# Fitting a nanobody to a Streptomyces DsbA family protein

How can a binder cover greasy methionine, leucine and alanine side chains while satisfying the acids and arginines around them? A nanobody faces this problem at a largely helical site on a DsbA family protein from Streptomyces.

Target sequence: MSDSTSAAPVVLDVWCELQCPDCHSALSDVHALRARYGDRLDVRLRHFPLEKHKHAYAAAQAAEEAAEQGKDWPYIEAVLARTDELGRTGEPLLIEVARELGLDAEEFDTALIDGRHMLMVDADQAEGKAIGVTGTPTYVIGGETLDGSRNQDGLRERIEEIADRLLAEQA

Starting nanobody: QVQLQESGGGLVQPGGSLRLSCAASGSDISRMYPGWYRQAPGKQREPVAISATNGITAYAEPVKGRFTISRDNAQNKVYLQMNSLKPEDTAVYYCWLRSPSRGGSSWGQGTQVTVSS

Modelled complex:
């Protein structure tokens, strides 16, 4: 844990959804950013299911259930590695990934039906829309919005530039 | 440790109103998603209302137009105004808190709301 009496970490919001191949492509950049900055960068996944992706909404709910069961990032990464399969199969894949990670698959099945996570996903999506998110992945850092749904080239470098500036201003 | 304390539940006639309150400690709700869930006898706990960090609200369909979530970030409190109450609103209502940074949820102990003639 970083020193809580020092400056708070720089926040990077990543607006994404789990059926999006571009969000899968973004994982290498997310991993590199987390490795470079450690506790000085708080990378937060924000739900933005795209209506064109039939299973993205269910996958966002599944990610919330995985978080409740203690495996949110491993679940997110496992589903993103299989976006084509998610598009073809839907909920069965979401349950299979939960089982592969040792999570309670019966509870997952219930959670995808009873709507327990719907409002959380809806609240994220509404917040993303209100700040101008229109595609995934979209990065928000230092008040700047970087739309990776159109082109991801150079975005990690821009994120690093902003993060470095914000951290230098705290020093 | 995050702690959530609900109040304001009780018995009310159909068509009546109640206002639930939740006092949070151990966390700053201004950076969080506070909300309310409810659980009726024999049913799963279900979401009722959530307030996003920017103040956008989301409501379950059965309560839209009747319930209003609000928050007072300065006092670290969240509220649920429940109007036009119906017998099907009878449930234990739980204050709920979630961080946009990942991890699980925090829950209050619950307060009983009973809507009966």
């Amino acid at each position: 844990m970083s020193d809580s009496t020092s400056a708070a970490p720089v926040v990077l919001d990543v607006w994404c959804e789990l059926q999006c191949p571009d969000c899968h492509s973004a994982l290498s950049d997310v991993h590199a950013l987390r490795a470079r900055y450690g506790d000085r960068l708080d990378v937060r996944l924000r739900h933005f299911p795209l209506e064109k992706h039939k299973h993205a909404y269910a996958a966002a709910q599944a990610a919330e259930e995985a978080a409740e069961q203690g495996k949110d990032w491993p679940y997110i990464e496992a589903v993103l590695a299989r976006t084509d399969e998610l598009g073809r199969t839907g909920e069965p894949l979401l349950i299979e990934v939960a089982r592969e990670l040792g999570l309670d698959a019966e509870e997952f099945d219930t959670a995808l039906i009873d709507g327990r996570h719907m409002l959380m996903v809806d609240a994220d999506q509404a917040e993303g829309k209100a700040i101008g998110v229109t595609g995934t992945p979209t990065y928000v850092i230092g008040g700047e919005t970087l739309d990776g749904s159109r082109n991801q080239d150079g975005l990690r470098e821009r994120i690093e530039e902003i993060a470095d500036r914000l951290l230098a201003e705290q020093a | 440790q995050v702690q959530l304390q609900e109040s304001g539940g009780g018995l009310v006639q159909p068509g009546g109103s109640l206002r639930l309150s939740c006092a949070a400690s151990g966390s700053d709700i201004s950076r969080m998603y506070p909300g309310w869930y409810r659980q009726a006898p024999g049913k799963q706990r279900e979401p009722v209302a959530i307030s996003a960090t920017n103040g956008i609200t989301a409501y379950a369909e059965p309560v839209k137009g009747r319930f209003t979530i609000s928050r007072d970030n300065a006092q670290n409190k969240v509220y649920l105004q429940m109007n036009s109450l119906k017998p099907e609103d009878t449930a234990v209502y739980y204050c709920w808190l979630r961080s946009p940074s990942r991890g699980g949820s925090s829950w209050g102990q619950g307060t009983q709301v009973t809507v009966s003639s």

All structures are computed, and each outcome comes from comparing predicted interfaces rather than from measurement. Numbering is sequential along each chain, not by an antibody scheme. Each variant edits the baseline, the best binder so far, and its edits are discarded unless they improve on it.

## Variant 1

Problem: Does T53->S + I56->L loosen the binder's hold?

Solution: Yes, the predicted hold is much weaker. In CDR2, S53 keeps threonine's hydrogen bond to target E127, while L56 still meets target A126 and adds E127. These contacts do not explain the loss.

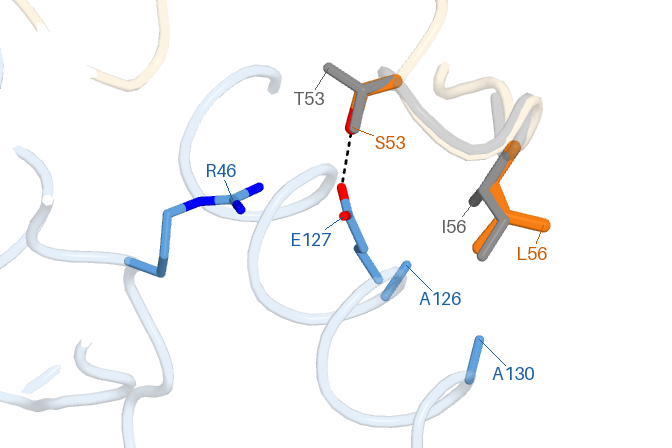
I56->L + T53->S, with old side chains gray, new ones orange, and target R46, A126, E127 and A130 blue. Dashes in these pictures mark polar contacts in a single prediction; only those that persist from model to model count as bonds in the text.

## Variant 2

Problem: Say the binder receives G104->P. Gain, loss or no real change?

Solution: A predicted gain, and the edit joins the baseline. The CDR3 glycine only grazes target A67 and E68, whereas proline rests against E68. Binder A58 also gains contact with target A123. Proline's ring plausibly adds surface while stiffening the loop.

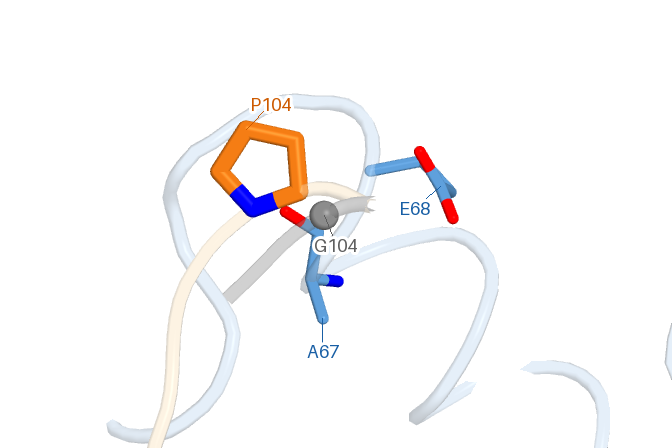
G104->P beside target A67 and E68.

## Variant 3

Problem: Is the binder worse after T53->S + I56->H + R102->Y + G103->K?

Solution: Yes, it is predicted to bind far worse. Y102 replaces a loosely engaged arginine, lying against target L45, H47, A67, D72 and I76 and hydrogen-bonding to H47. Binder position 56 shifts from target A126 to E127 and A130, while binder positions 53 and 103 stay marginal. Added contact is no guarantee of improvement, and no single edit can be blamed.

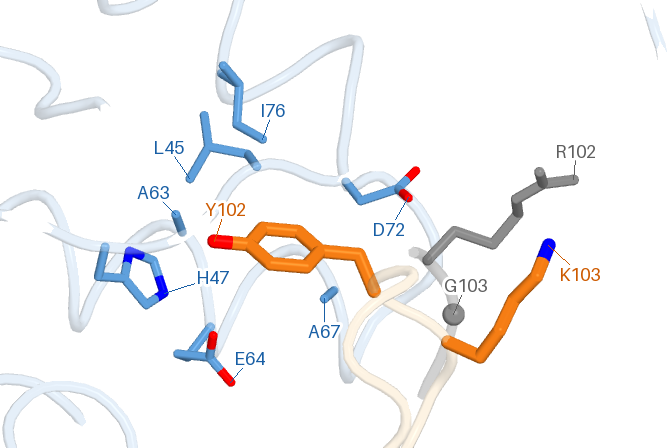
R102->Y + G103->K near target L45, H47, A67, D72 and I76.

## Variant 4

Problem: How does T53->L + S105->K alter the interaction?

Solution: Its modelled strength is essentially unaltered. Position 53 stays peripheral. K105 keeps the backbone hydrogen bond to target E68 and replaces serine's side-chain bond with a salt bridge. The cost of stripping water from the charges may offset their attraction.

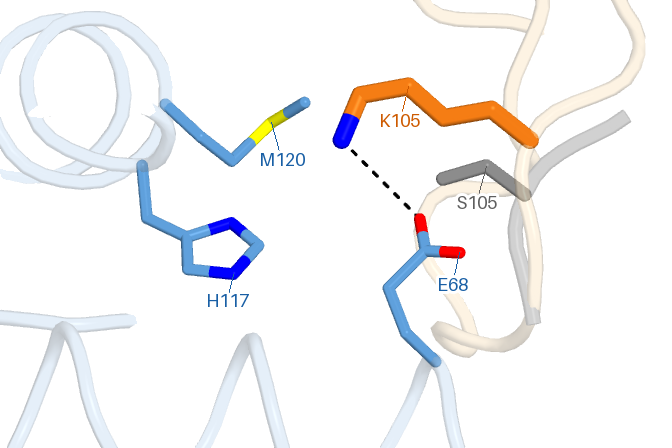
S105->K with target E68, H117 and M120.

## Variant 5

Problem: What is the verdict on Y33->F + S105->T?

Solution: Unfavourable, with weaker predicted binding. T105 preserves serine's bonds to target E68. In CDR1, F33 still covers target M120 but loses tyrosine's hydrogen bonds to target R46 and D124, making the missing hydroxyl the likelier cause.

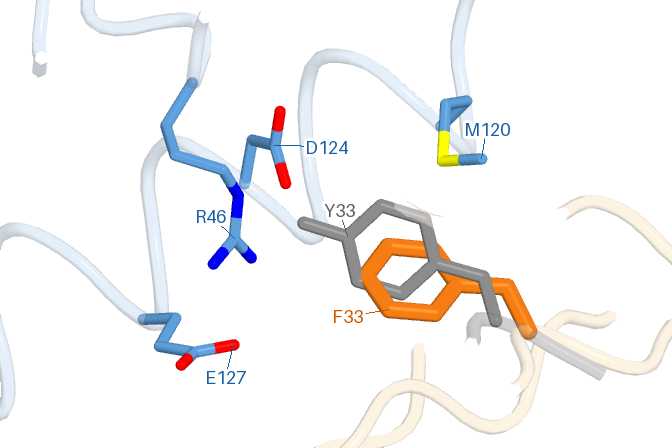
Y33->F among target R46, M120, D124 and E127.

## Variant 6

Problem: Does D28->S + A52->T weaken the binder's grip?

Solution: No, the predicted grip is firmer, and both edits carry forward. T52 keeps alanine's contact with target E127, adds a hydrogen bond to it and reaches target A123. Position 28 has no stable contact before or after, so threonine's hydroxyl and methyl are the likelier contributors, though the edit is not tested alone.

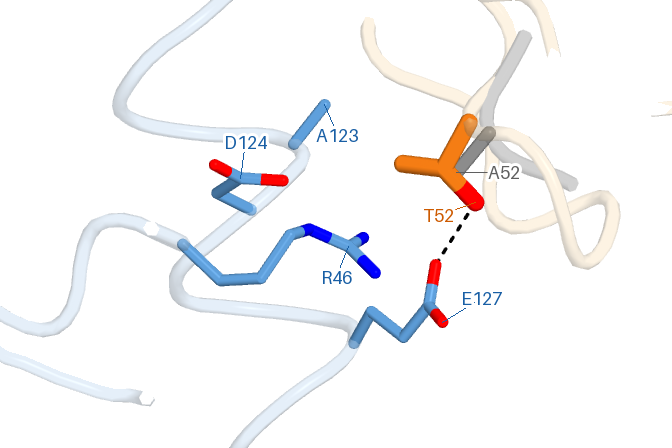
A52->T near target R46, A123, D124 and E127.

## Variant 7

Problem: Suppose N54->S + R98->K + P100->A + R102->G goes in. Gain, loss or neither?

Solution: A computed gain, and all four enter the baseline. K98 retains arginine's contact with target M120 and salt bridge to E64, and also pairs with target E68. The smaller S54 still bonds to target E127, and binder A100 keeps target R44 but leaves R46. G102 gives up arginine's links to target D42 and D72, while binder S101 bonds to D42. Lysine's fit between the acids may help, but the credit cannot be divided.

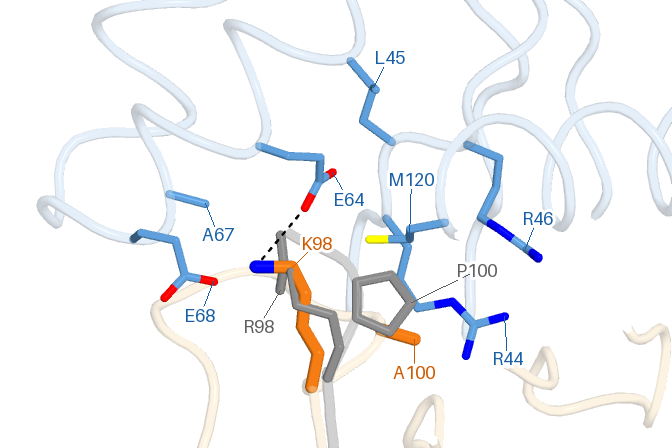
R98->K + P100->A with target R44, R46, E64, E68 and M120.

## Variant 8

Problem: Does R31->N + T53->P make a worse binder than the baseline?

Solution: No, predicted binding is about the same. Position 31 trades a hydrogen bond to the backbone of target P9 for one to target R44, apparently an even exchange. Proline at 53, like threonine, merely skims the surface.

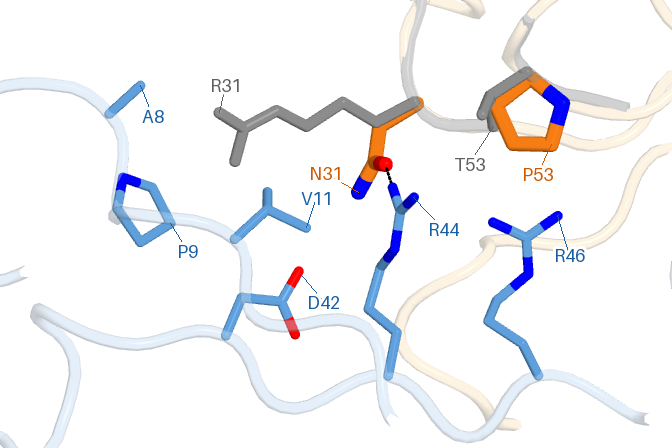
R31->N + T53->P near target P9, R44 and R46.

## Variant 9

Problem: What does R31->V + A58->I + K98->F + P104->Y do to the interaction?

Solution: The predicted interaction is greatly diminished. F98 still touches target M120 but cannot form lysine's salt bridges to E64 and E68. V31 loses target P9, and Y104 loses target E68. I58 keeps alanine's partners, target L119 and A123. Removing a positive charge beside the acids is one of several plausible causes.

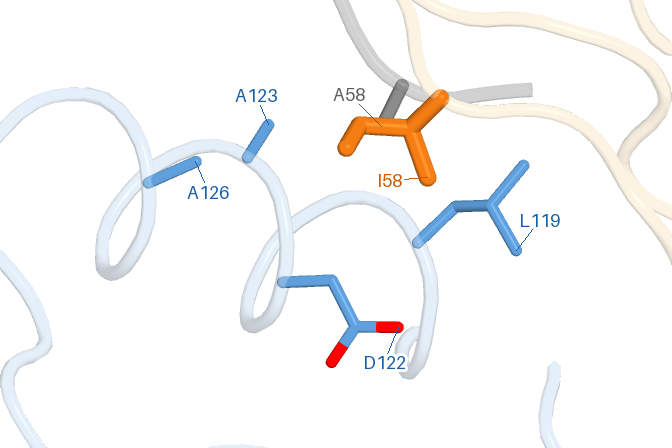
A58->I beside target L119, D122, A123 and A126.

## Variant 10

Problem: What is the verdict on P34->A + K98->R + S101->D + P104->G?

Solution: Unfavourable, as modelled binding weakens. D101 replaces a hydrogen bond to target D42 with a nearby like charge, which probably repels it. R98 keeps target E64 but loses E68 and M120, and G104 retains little of proline's contact with target E68. Position 34 stays off the interface.

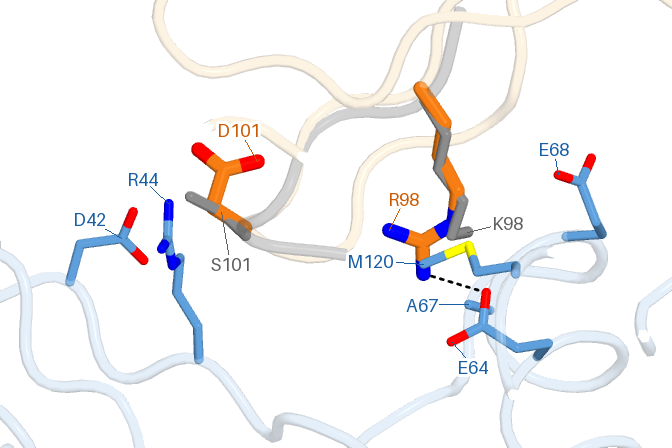
K98->R + S101->D with target D42, E64, E68 and M120.

## Variant 11

Problem: Does I50->W + S54->N reduce the binder's hold?

Solution: Yes, the predicted hold drops sharply. W50 meets target L119 and M120 as isoleucine does, and N54 keeps the bond to target E127. Elsewhere, binder R31 loses its bond to target P9, and binder P104 leaves target E68. Earlier baselines accommodate N54, so tryptophan's bulk may be shifting the binder.

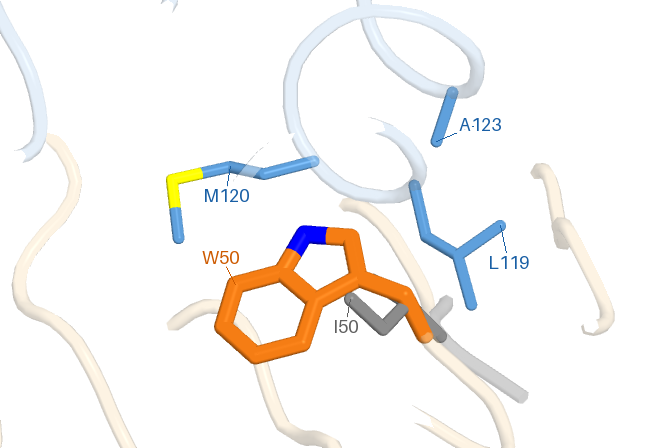
I50->W against target L119, M120 and A123.

## Variant 12

Problem: Say the edits are Y33->W + S54->H + I56->Q + S101->I. Gain, loss or little change?

Solution: A large predicted loss. W33 keeps a hydrogen bond to target D124 but not R46. I101 exchanges serine's bond to target D42 for contact with L45, R46, M120 and D124. H54 still bonds to target E127, and Q56 extends to target A130. Extra bulk seems a poor substitute for the lost polar pairings.

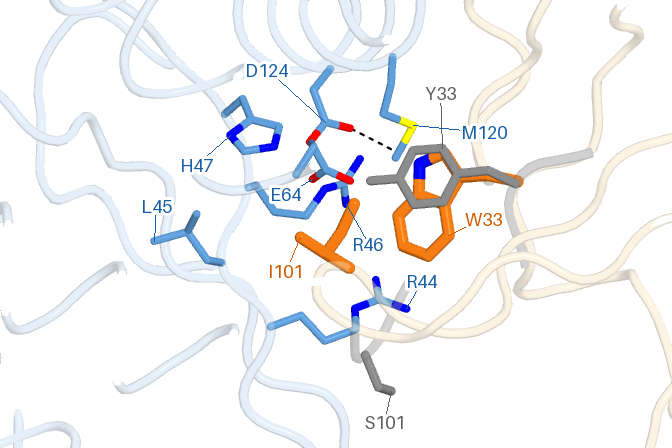
Y33->W + S101->I among target R44, L45, R46, M120 and D124.

## Variant 13

Problem: Is the binder worse with R31->N alone?

Solution: No, it is expected to bind about equally well. Asparagine again bonds to target R44 in place of P9, suggesting that either partner serves.

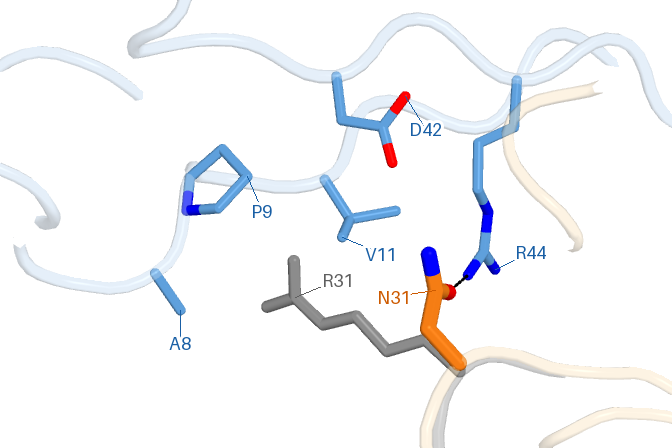
R31->N near target A8, P9, V11, D42 and R44.

## Variant 14

Problem: How does T53->P alone alter the interaction?

Solution: It leaves predicted binding much as it is. Threonine brushes target R44, and proline brushes R44 and R46, so little contact appears to be at stake.

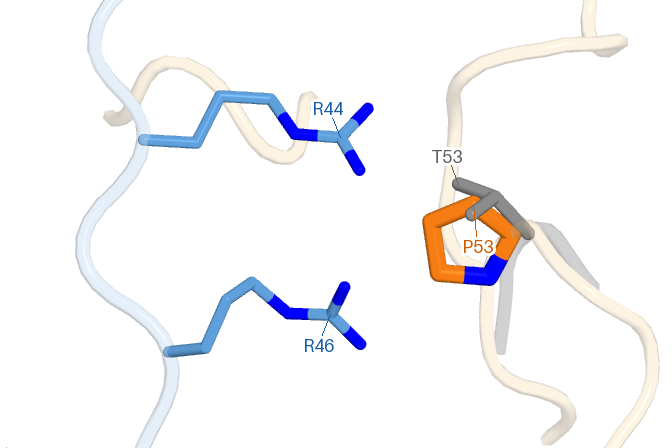
T53->P beside target R44 and R46.

## Variant 15

Problem: What is the verdict on T52->Y?

Solution: Strongly unfavourable, with far weaker predicted binding. Tyrosine trades threonine's hydrogen bond to target E127 for bonds to target D124 and the M120 backbone. Meanwhile binder Y33 loses target D124, and binder R31 loses its bond to target P9. The large ring probably displaces Y33 from its partner.

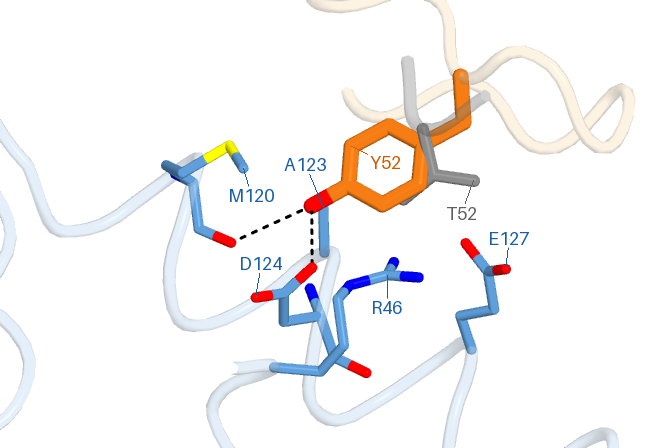
T52->Y with target M120, A123, D124 and E127.

## Variant 16

Problem: Does I50->Y + P104->A loosen the grip?

Solution: Yes, the modelled grip is reduced. A104 keeps contact with target E68 and adds a backbone bond to target A67. Y50 spreads beyond target L119 and M120 to A123, while binder Y33 again loses target D124. Crowding at 50 or a more flexible CDR3 could be responsible.

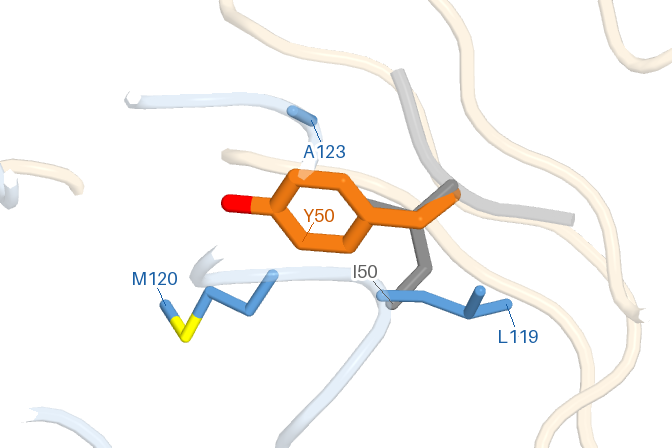
I50->Y against target L119, M120 and A123.

## Variant 17

Problem: Suppose the binder takes R31->Q + K98->R + G102->Q + S105->Q. Gain, loss or neither?

Solution: A large computed loss. Q102 reaches target L45, E64 and D72, where glycine makes scant contact. However, R98 loses target E68 and M120, Q105 loses the backbone bond to target E68, and Q31 leaves target P9. Binder S101, G103 and P104 also lose contacts, suggesting that CDR3 is unseated.

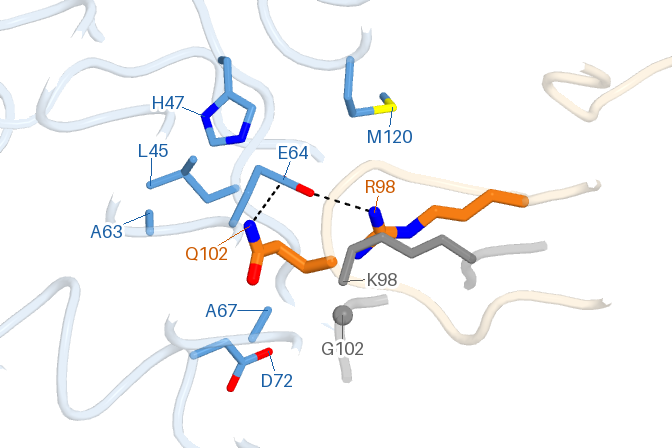
G102->Q + K98->R near target L45, E64, D72 and M120.

## Variant 18

Problem: Is the binder worse after T52->A + S54->N + Y59->F + P104->W?

Solution: Yes, predicted binding is far worse. In the baseline, T52 and S54 bond to target E127, P104 rests on target E68, and Y59 grazes target L119. The variant cannot be placed reliably on the target, so no new contacts can explain the loss.

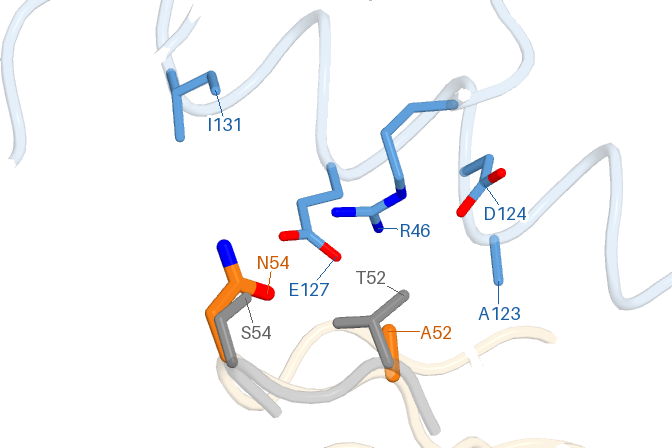
T52->A + S54->N with target R46, A123, D124, E127 and I131.

## What the target wants

The best design is variant 7, predicted to bind far better than the start. It carries D28->S + A52->T + N54->S + R98->K + P100->A + R102->G + G104->P.

Final nanobody: QVQLQESGGGLVQPGGSLRLSCAASGSSISRMYPGWYRQAPGKQREPVAISTTSGITAYAEPVKGRFTISRDNAQNKVYLQMNSLKPEDTAVYYCWLKSASGGPSSWGQGTQVTVSS

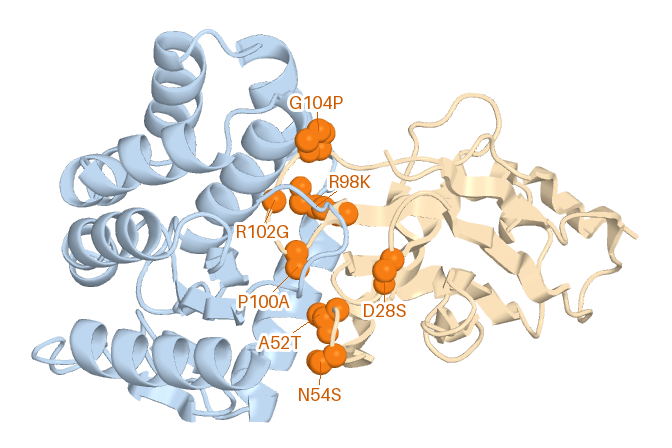
The final complex, with the target pale blue, the binder pale orange and side chains that differ from the start as orange spheres.

The predictions favour a nonpolar centre, with binder P47, I50, A58 and W96 covering the patch formed by target L119, M120 and A123. Beside it, binder I56 lies against target A126, and binder Y37 bonds to the backbone of target R116.

Around that centre they favour hydroxyls: Y33 for target R46 and D124, T52 and S54 for target E127, and S101 for target D42. In CDR3 they favour lysine at 98 between target E64 and E68, with proline at 104 and the backbone of 105 also engaging E68. Binder position 31 tolerates asparagine, and 53 tolerates proline.

The predictions disfavour tyrosine at 52. On the less certain evidence of combined edits, they also disfavour aromatic bulk at 50 or 104, replacing Y33 or I56, removing the charge at 98, and placing an acid at 101 beside target D42.